Biochemist: The target is a bacterial HPr domain-containing protein.

Target sequence: MLIEKKIIIKNKSGLHARPAALFVQITNKYNSDVTVRKGKLEVNGKSIMGILMLAAEKGSTVTLKVEGDDAEKAISEFEKLLSGDMEAPFAEKKR

Starting minibinder: SEREAEVLRAAFRLERLVLEKPEKIDEAKREIDRLIAELGDDEEDPRSFLEIMKVILGQIAARIMAERAQ

Modelled complex:
């Protein structure tokens, strides 16, 4: 299954160090391949170096291309992360 | 900050190491533990980032080694 979706980053901090790490942790939980594009820059969503190079700030639009059997679940979790407080997914993992 | 830059540079280096040599995952985790030990009690953001990086690198190493076994 291939899903391509544009997401506006609403998290006030954007994709800096800790939110970027949380994003990459999520992508690595799923079997789906993840590509993230901002403008003409396209990076591997499973790479911390790639995600940090996007330098995506609050208000930025990114395009997620997710391909795999678990693509729908992955997209849902990415939307929650990018729309809300980046601490919630990490805290839930500790439980 | 200077500490945050050091932590990010280490994360980049260790990601490349694990991508190239996934069998060195234990060495990468030990290096992360050394960096965590150098943090002060009030440096929770770099600590949290490094803890997440250990999980990420472990997942990457496992995936590459599974792919190589095929």
């Amino acid at each position: 299954m291939l899903i391509e979706k544009k997401i506006i980053i609403k998290n006030k901090s954007g994709l800096h160090a800790r939110p970027a790490a949380l994003f990459v942790q999520i992508t690595n939980k799923y079997n789906s391949d993840v590509t993230v594009r901002k403008g003409k820059l396209e990076v591997n969503g499973k790479s911390i170096m790639g995600i940090l190079m996007l330098a995506a700030e609050k208000g930025s639009t990114v395009t997620l291309k997710v391909e795999g059997d678990d693509a729908e679940k992955a997209i849902s979790e990415f939307e929650k992360l990018l729309s809300g407080d980046m601490e919630a997914p990490f805290a839930e993992k500790k439980r | 900050s200077e500490r945050e830059a050091e932590v990010l540079r280490a994360a980049f280096r260790l990601e490349r190491l694990v991508l190239e040599k996934p069998e060195k995952i234990d060495e990468a985790k030990r290096e992360i533990d050394r960096l965590i030990a150098e943090l002060g009690d009030d440096e929770e953001d770099p600590r949290s980032f490094l803890e997440i990086m250990k999980v990420i690198l472990g997942q990457i190493a496992a995936r590459i080694m599974a792919e190589r076994a095929q």

Structural biologist: All the structures and outcomes we discuss are computed predictions, not measurements.

Biochemist: The first variant changes the binder's phenylalanine 12 to leucine, glutamate 15 to phenylalanine and methionine 53 to tryptophan. What do the original residues touch, and what happens?

Structural biologist: On helix 1, Phe12 rests against target Met49 and Leu52, while Glu15 hydrogen-bonds to target Ser47 and the backbone of Ile48 and Met49. Met53, on helix 3, meets target Ile48. Predicted binding is far weaker, with no reliable docking. Phenylalanine cannot make glutamate's hydrogen bonds, which may matter, but any of the substitutions could be responsible.

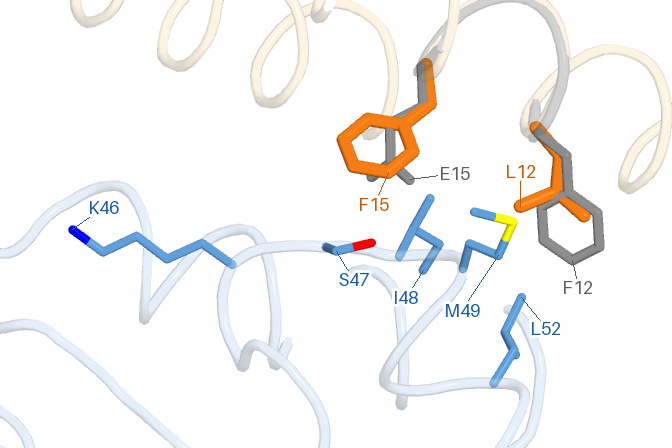
Glutamate 15 to phenylalanine and phenylalanine 12 to leucine, overlaid on the earlier pose, with old side chains gray, new ones orange and target residues including Ser47, Ile48 and Met49 blue. Here and below, any dashes link polar atoms that lie close in one sampled model; the text follows the consensus of the predictions, so the two can differ.

Biochemist: What about glutamate 15 to arginine with serine 48 to threonine?

Structural biologist: Glu15 holds the target's Ser47 to Met49 stretch, and Ser48, on helix 3, hydrogen-bonds to target Arg18. This variant comes out far behind in the prediction, and its placement is uncertain. Backbone amides favor hydrogen-bond acceptors, so arginine probably makes a poor replacement, though threonine could contribute.

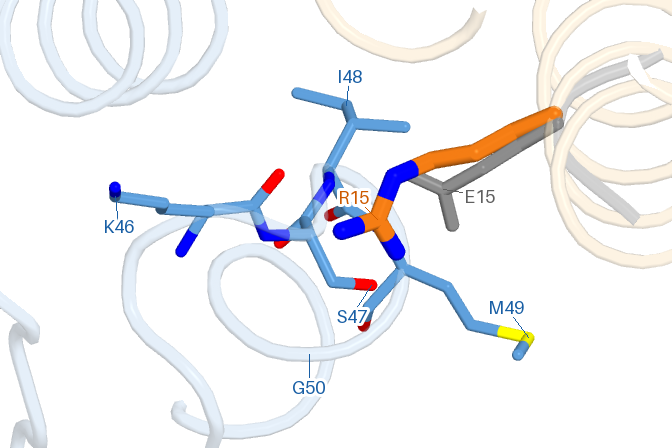
Glutamate 15 to arginine, overlaid on the earlier pose near target Ser47, Ile48 and Met49.

Biochemist: And leucine 8 to lysine, isoleucine 56 to leucine and arginine 63 to lysine?

Structural biologist: Leu8, on helix 1, grazes target Leu52. On helix 3, Ile56 sits against target Ala21, Val24 and Gln25, and Arg63 hydrogen-bonds to target Asn28 through both its side chain and backbone. Predicted affinity decreases sharply, leaving no trustworthy complex. Even conservative swaps alter branching or hydrogen-bond geometry, but I can't separate those effects from the added charge.

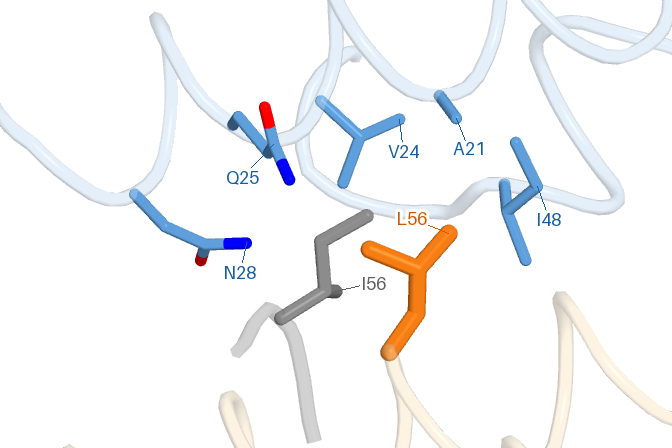
Isoleucine 56 to leucine beside target Ala21, Val24 and Gln25.

Biochemist: Next come leucine 8 to alanine, phenylalanine 12 to tryptophan and serine 48 to glutamine.

Structural biologist: Leu8 and Phe12 face the target's Met49 and Leu52 patch, and Ser48 bonds to target Arg18. The combination is predicted to impair binding severely, and no clear binding mode emerges. Tryptophan might crowd the patch, or glutamine might be too long for serine's bond.

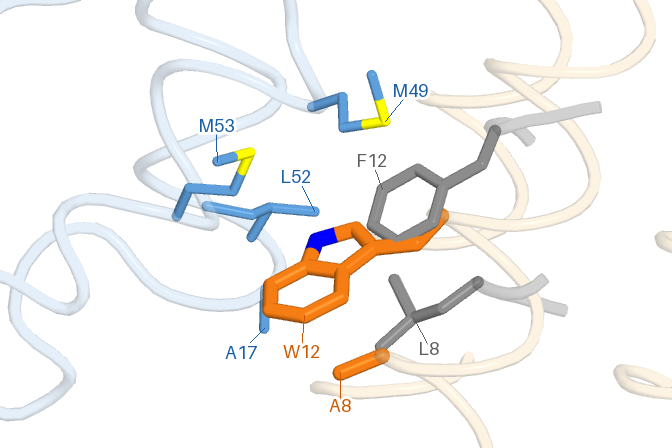
Phenylalanine 12 to tryptophan and leucine 8 to alanine near target Ala17, Met49, Leu52 and Met53.

Biochemist: How does phenylalanine 49 to valine fare alone?

Structural biologist: Phe49, on helix 3, lies against target Ala17, Ala21 and Ile48. Valine is predicted to weaken binding greatly, and the binder has no dependable position. It is still hydrophobic, but probably too short to cover the surface that the ring spans.

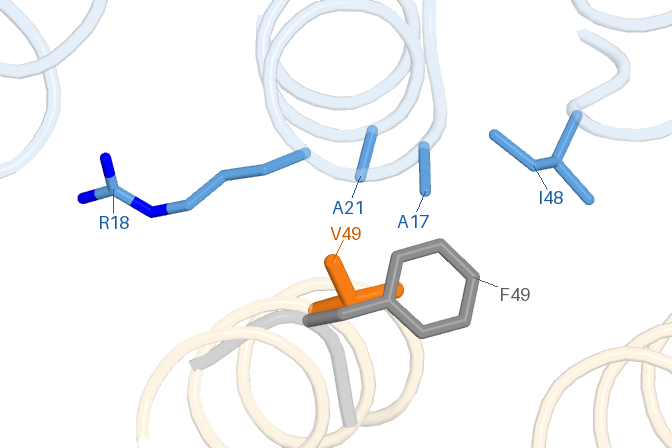
Phenylalanine 49 to valine, overlaid on the earlier pose near target Ala17, Ala21 and Ile48.

Biochemist: What of glutamine 59 to asparagine with arginine 63 to methionine?

Structural biologist: Both reach target Asn28 from helix 3, Gln59 by packing and Arg63 by hydrogen bonding. Predicted binding is much weaker, without a convincing pose. Shortening one side chain and removing the other's hydrogen-bond donors plausibly loosens this end of the helix. The starting sequence remains the working design.

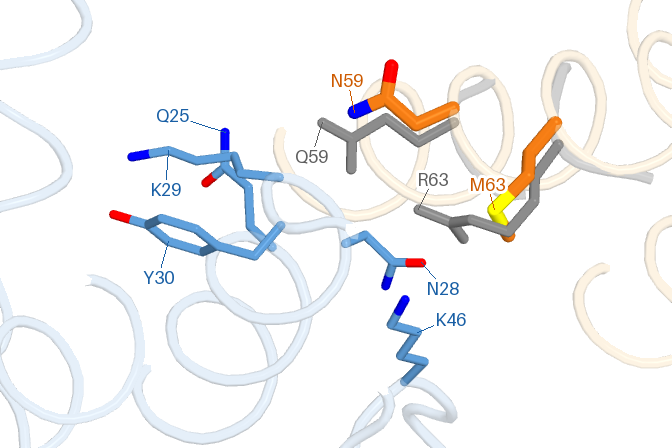
Arginine 63 to methionine and glutamine 59 to asparagine, overlaid on the earlier pose near target Gln25, Asn28 and Lys46.

Biochemist: Then isoleucine 32 to valine with serine 48 to aspartate?

Structural biologist: Ile32, on helix 2, has no consistent target contact, while Ser48 has its hydrogen bond to target Arg18. This pair comes out ahead in the prediction and enters the working design. Asp48 lies against Arg18 and forms a salt bridge, although binder Glu15 loses its bond to the target's Met49 backbone. Charge pairing is the likeliest explanation, but aspartate's effect isn't isolated from valine's.

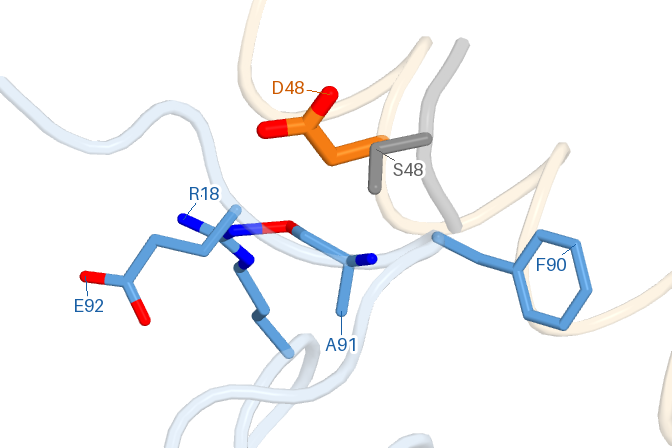
Serine 48 to aspartate beside target Arg18 and Phe90.

Biochemist: What does aspartate 45 to glutamate do?

Structural biologist: Asp45, on helix 3, makes no lasting contact with the target. Predicted affinity is essentially unchanged, so aspartate stays. Glutamate finds no steady partner either, and keeping the same charge presumably makes the swap neutral.

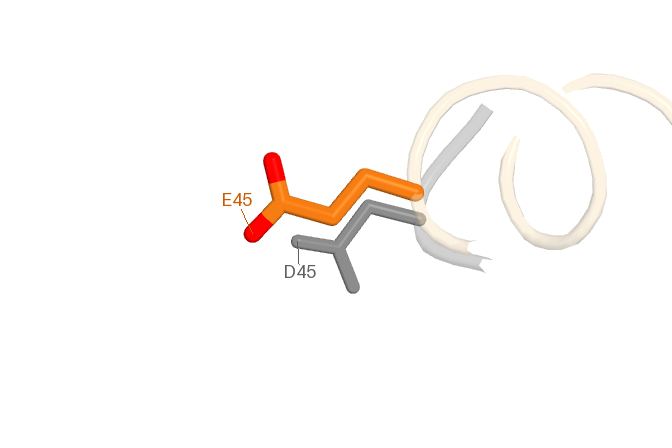
Aspartate 45 to glutamate, with no target residue near enough to draw.

Biochemist: Suppose aspartate 45 to glutamate comes with leucine 8 to glutamine and isoleucine 25 to leucine.

Structural biologist: Leu8 only brushes target Leu52, and neither Asp45 nor helix 2's Ile25 steadily touches the target. Predicted affinity increases, and the working design takes all three. Gln8 now settles against Leu52, and Glu45 skims target Ala17 and Arg18. Binder Phe49 also reaches target Leu52, and binder Gln59 reaches target Gln25. That suggests closer overall seating, with no single substitution clearly responsible.

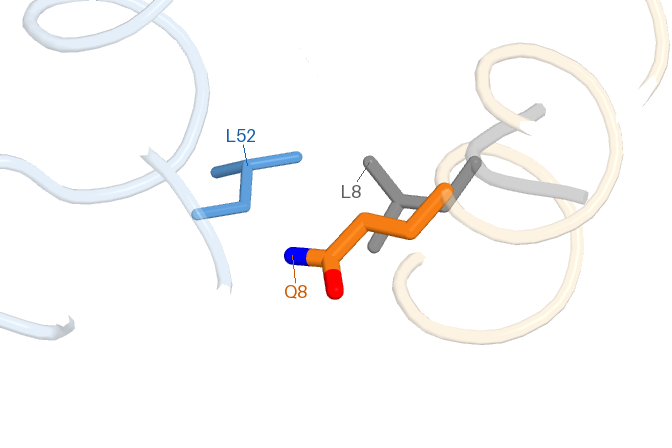
Leucine 8 to glutamine beside target Leu52.

Biochemist: And phenylalanine 12 to valine by itself?

Structural biologist: Phe12 covers target Met49 and Leu52. Valine is predicted to strengthen binding and is carried forward. It keeps only the Met49 contact, and binder Phe49 also loses target Leu52, so the contacts don't explain the gain. Perhaps a compact side chain fits more comfortably here.

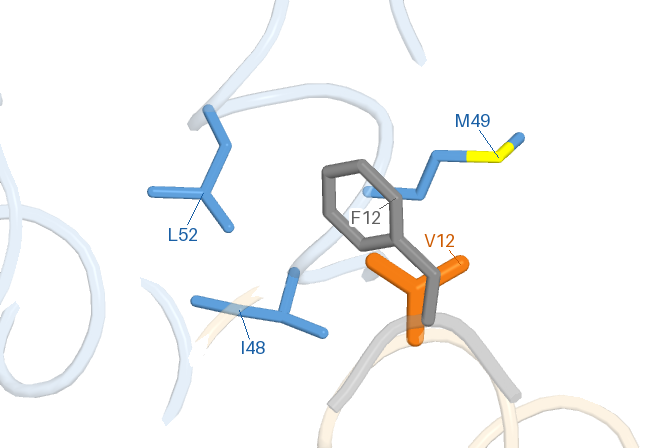
Phenylalanine 12 to valine near target Ile48, Met49 and Leu52.

Biochemist: Now take glutamine 8 to leucine, valine 12 to phenylalanine and isoleucine 56 to valine.

Structural biologist: Gln8 meets target Leu52, Val12 meets target Met49, and Ile56 spans target Ala21, Val24 and Gln25. The variant falls far behind the working design in the prediction. Leu8 only grazes target Ala17 and Leu52, Phe12 recovers its former contacts, and Val56 no longer reaches Ala21. The loss may combine thinner packing at position 56 with the reversal of earlier substitutions.

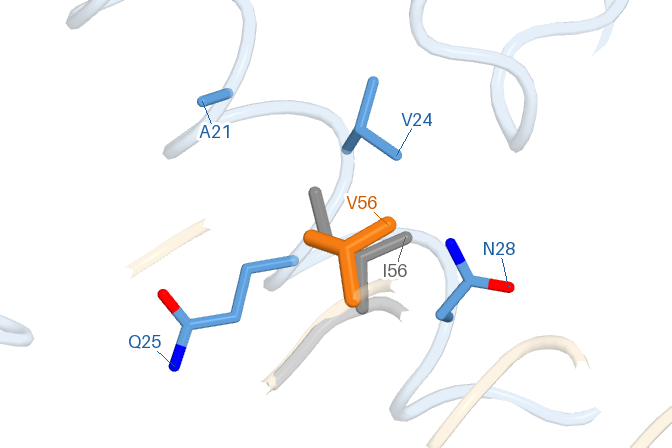
Isoleucine 56 to valine beside target Ala21, Val24 and Gln25.

Biochemist: How about glutamate 45 to valine?

Structural biologist: Glu45 now makes just a glancing contact with target Arg18. Predicted affinity decreases steeply, and the binder cannot be placed with confidence. So slight a contact hardly explains that. Since aspartate and glutamate behave alike here, negative charge near Arg18 may matter, or valine may suit the helix poorly.

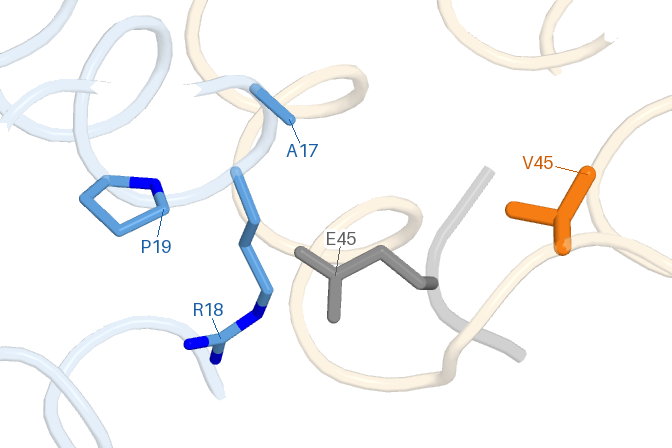
Glutamate 45 to valine, overlaid on the earlier pose near target Ala17, Arg18 and Pro19.

Biochemist: And glutamate 51 to phenylalanine?

Structural biologist: Glu51, on helix 3, leans on target Phe90. Predicted binding stays about the same, and glutamate is retained. The new ring makes no persistent target contact, suggesting that this position's touch on Phe90 contributes little.

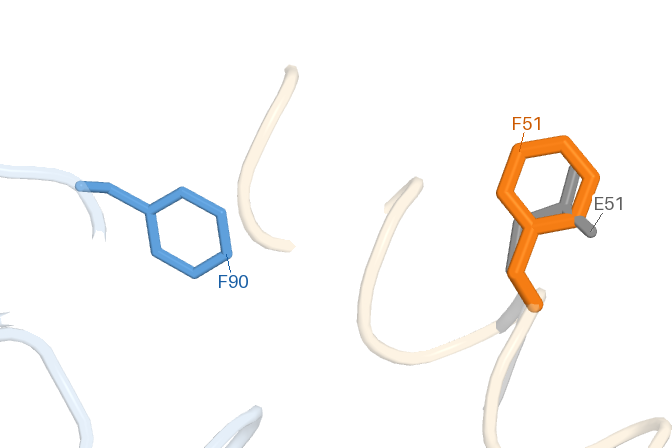
Glutamate 51 to phenylalanine near target Phe90.

Biochemist: What happens with glutamate 45 to lysine and glutamate 51 to arginine?

Structural biologist: Glu45 brushes target Arg18, and Glu51 rests on target Phe90. Together the substitutions are predicted to weaken binding substantially. Lys45 has no steady contact, Arg51 scarcely reaches Phe90, and binder Gln59 loses a hydrogen bond that it makes to the target's Gln25 backbone in the working design. Reversing both charges probably makes this region less welcoming to Arg18.

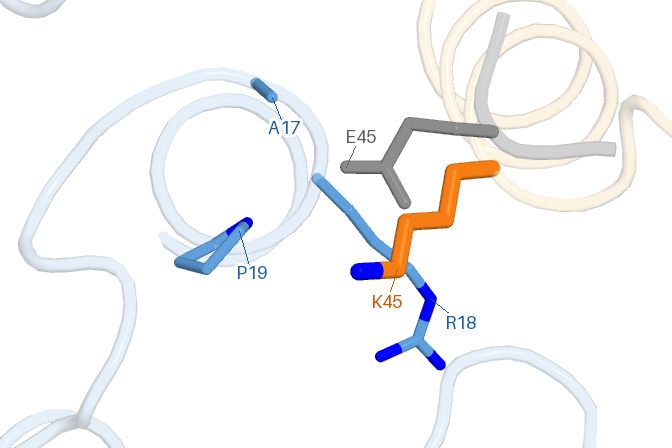
Glutamate 45 to lysine near target Ala17, Arg18 and Pro19.

Biochemist: Consider phenylalanine 49 to alanine, isoleucine 56 to arginine and arginine 63 to proline.

Structural biologist: Phe49 and Ile56 cover the surface around target Ala21, and Arg63 hydrogen-bonds to target Asn28. Predicted binding is far weaker, with no credible arrangement of the complex. Each could hurt: alanine removes the ring, arginine brings charge to a largely nonpolar patch, and proline tends to break helices.

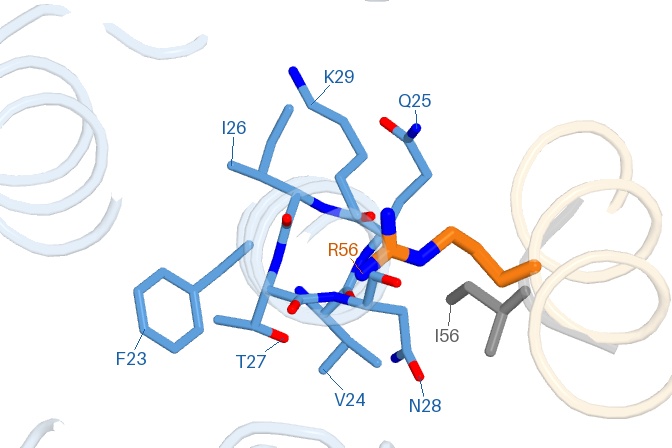
Isoleucine 56 to arginine, overlaid on the earlier pose near target Val24, Gln25 and Asn28.

Biochemist: And glutamate 15 to phenylalanine with isoleucine 56 to histidine?

Structural biologist: Glu15 bonds to target Ser47 and the Ile48 backbone, while Ile56 fits against target Ala21, Val24 and Gln25. The pair is predicted to impair binding greatly, leaving the pose unresolved. Lost hydrogen bonds and a polar ring in place of an aliphatic side chain are both plausible causes. Neither substitution is kept.

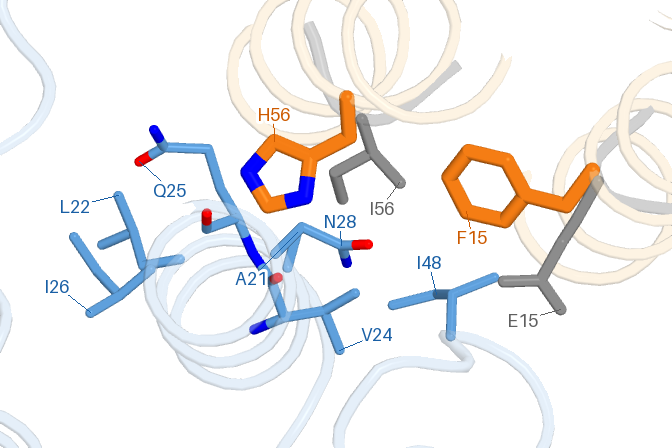
Glutamate 15 to phenylalanine and isoleucine 56 to histidine, overlaid on the earlier pose near target Ala21, Val24, Gln25 and Ile48.

Biochemist: Which design is best overall?

Structural biologist: The working design carrying Gln8, Val12, Leu25, Val32, Glu45 and Asp48. It comes out far ahead of the start in the prediction, with a confidently modelled interface.

Final sequence: SEREAEVQRAAVRLERLVLEKPEKLDEAKREVDRLIAELGDDEEEPRDFLEIMKVILGQIAARIMAERAQ

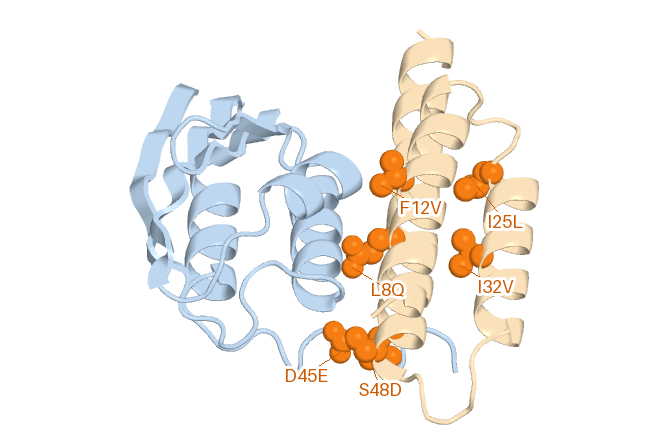
The whole final complex, with the target pale blue, the binder pale orange and side chains that differ from the start as orange spheres.

Biochemist: So what does this target want from a binder?

Structural biologist: The predictions favor a hydrophobic face on helix 3. Binder Phe49 and Ile56 flank target Ala21, Ile52 lies against target Ala21, Leu22, Gln25 and Phe90, and Met53 meets target Ile48. The case for a large side chain at 49 is direct, whereas Ile56 changes only alongside other residues and Ile52 is never varied.

Around that face, they favor polar partners: binder Asp48 for target Arg18, with another acidic residue at 45; Glu15 for target Ser47 and the Ile48 backbone; and Gln59 and Arg63 for the target's Gln25 backbone and Asn28. On helix 1, valine is preferred to phenylalanine at 12, against target Met49, and glutamine at 8 fits against target Leu52.

They disfavor valine at binder positions 45 and 49. With less certainty, because those substitutions come in groups, they also argue against positive charge at 45 and 51, replacing Glu15 or Ile56, and disturbing the contacts with target Asn28.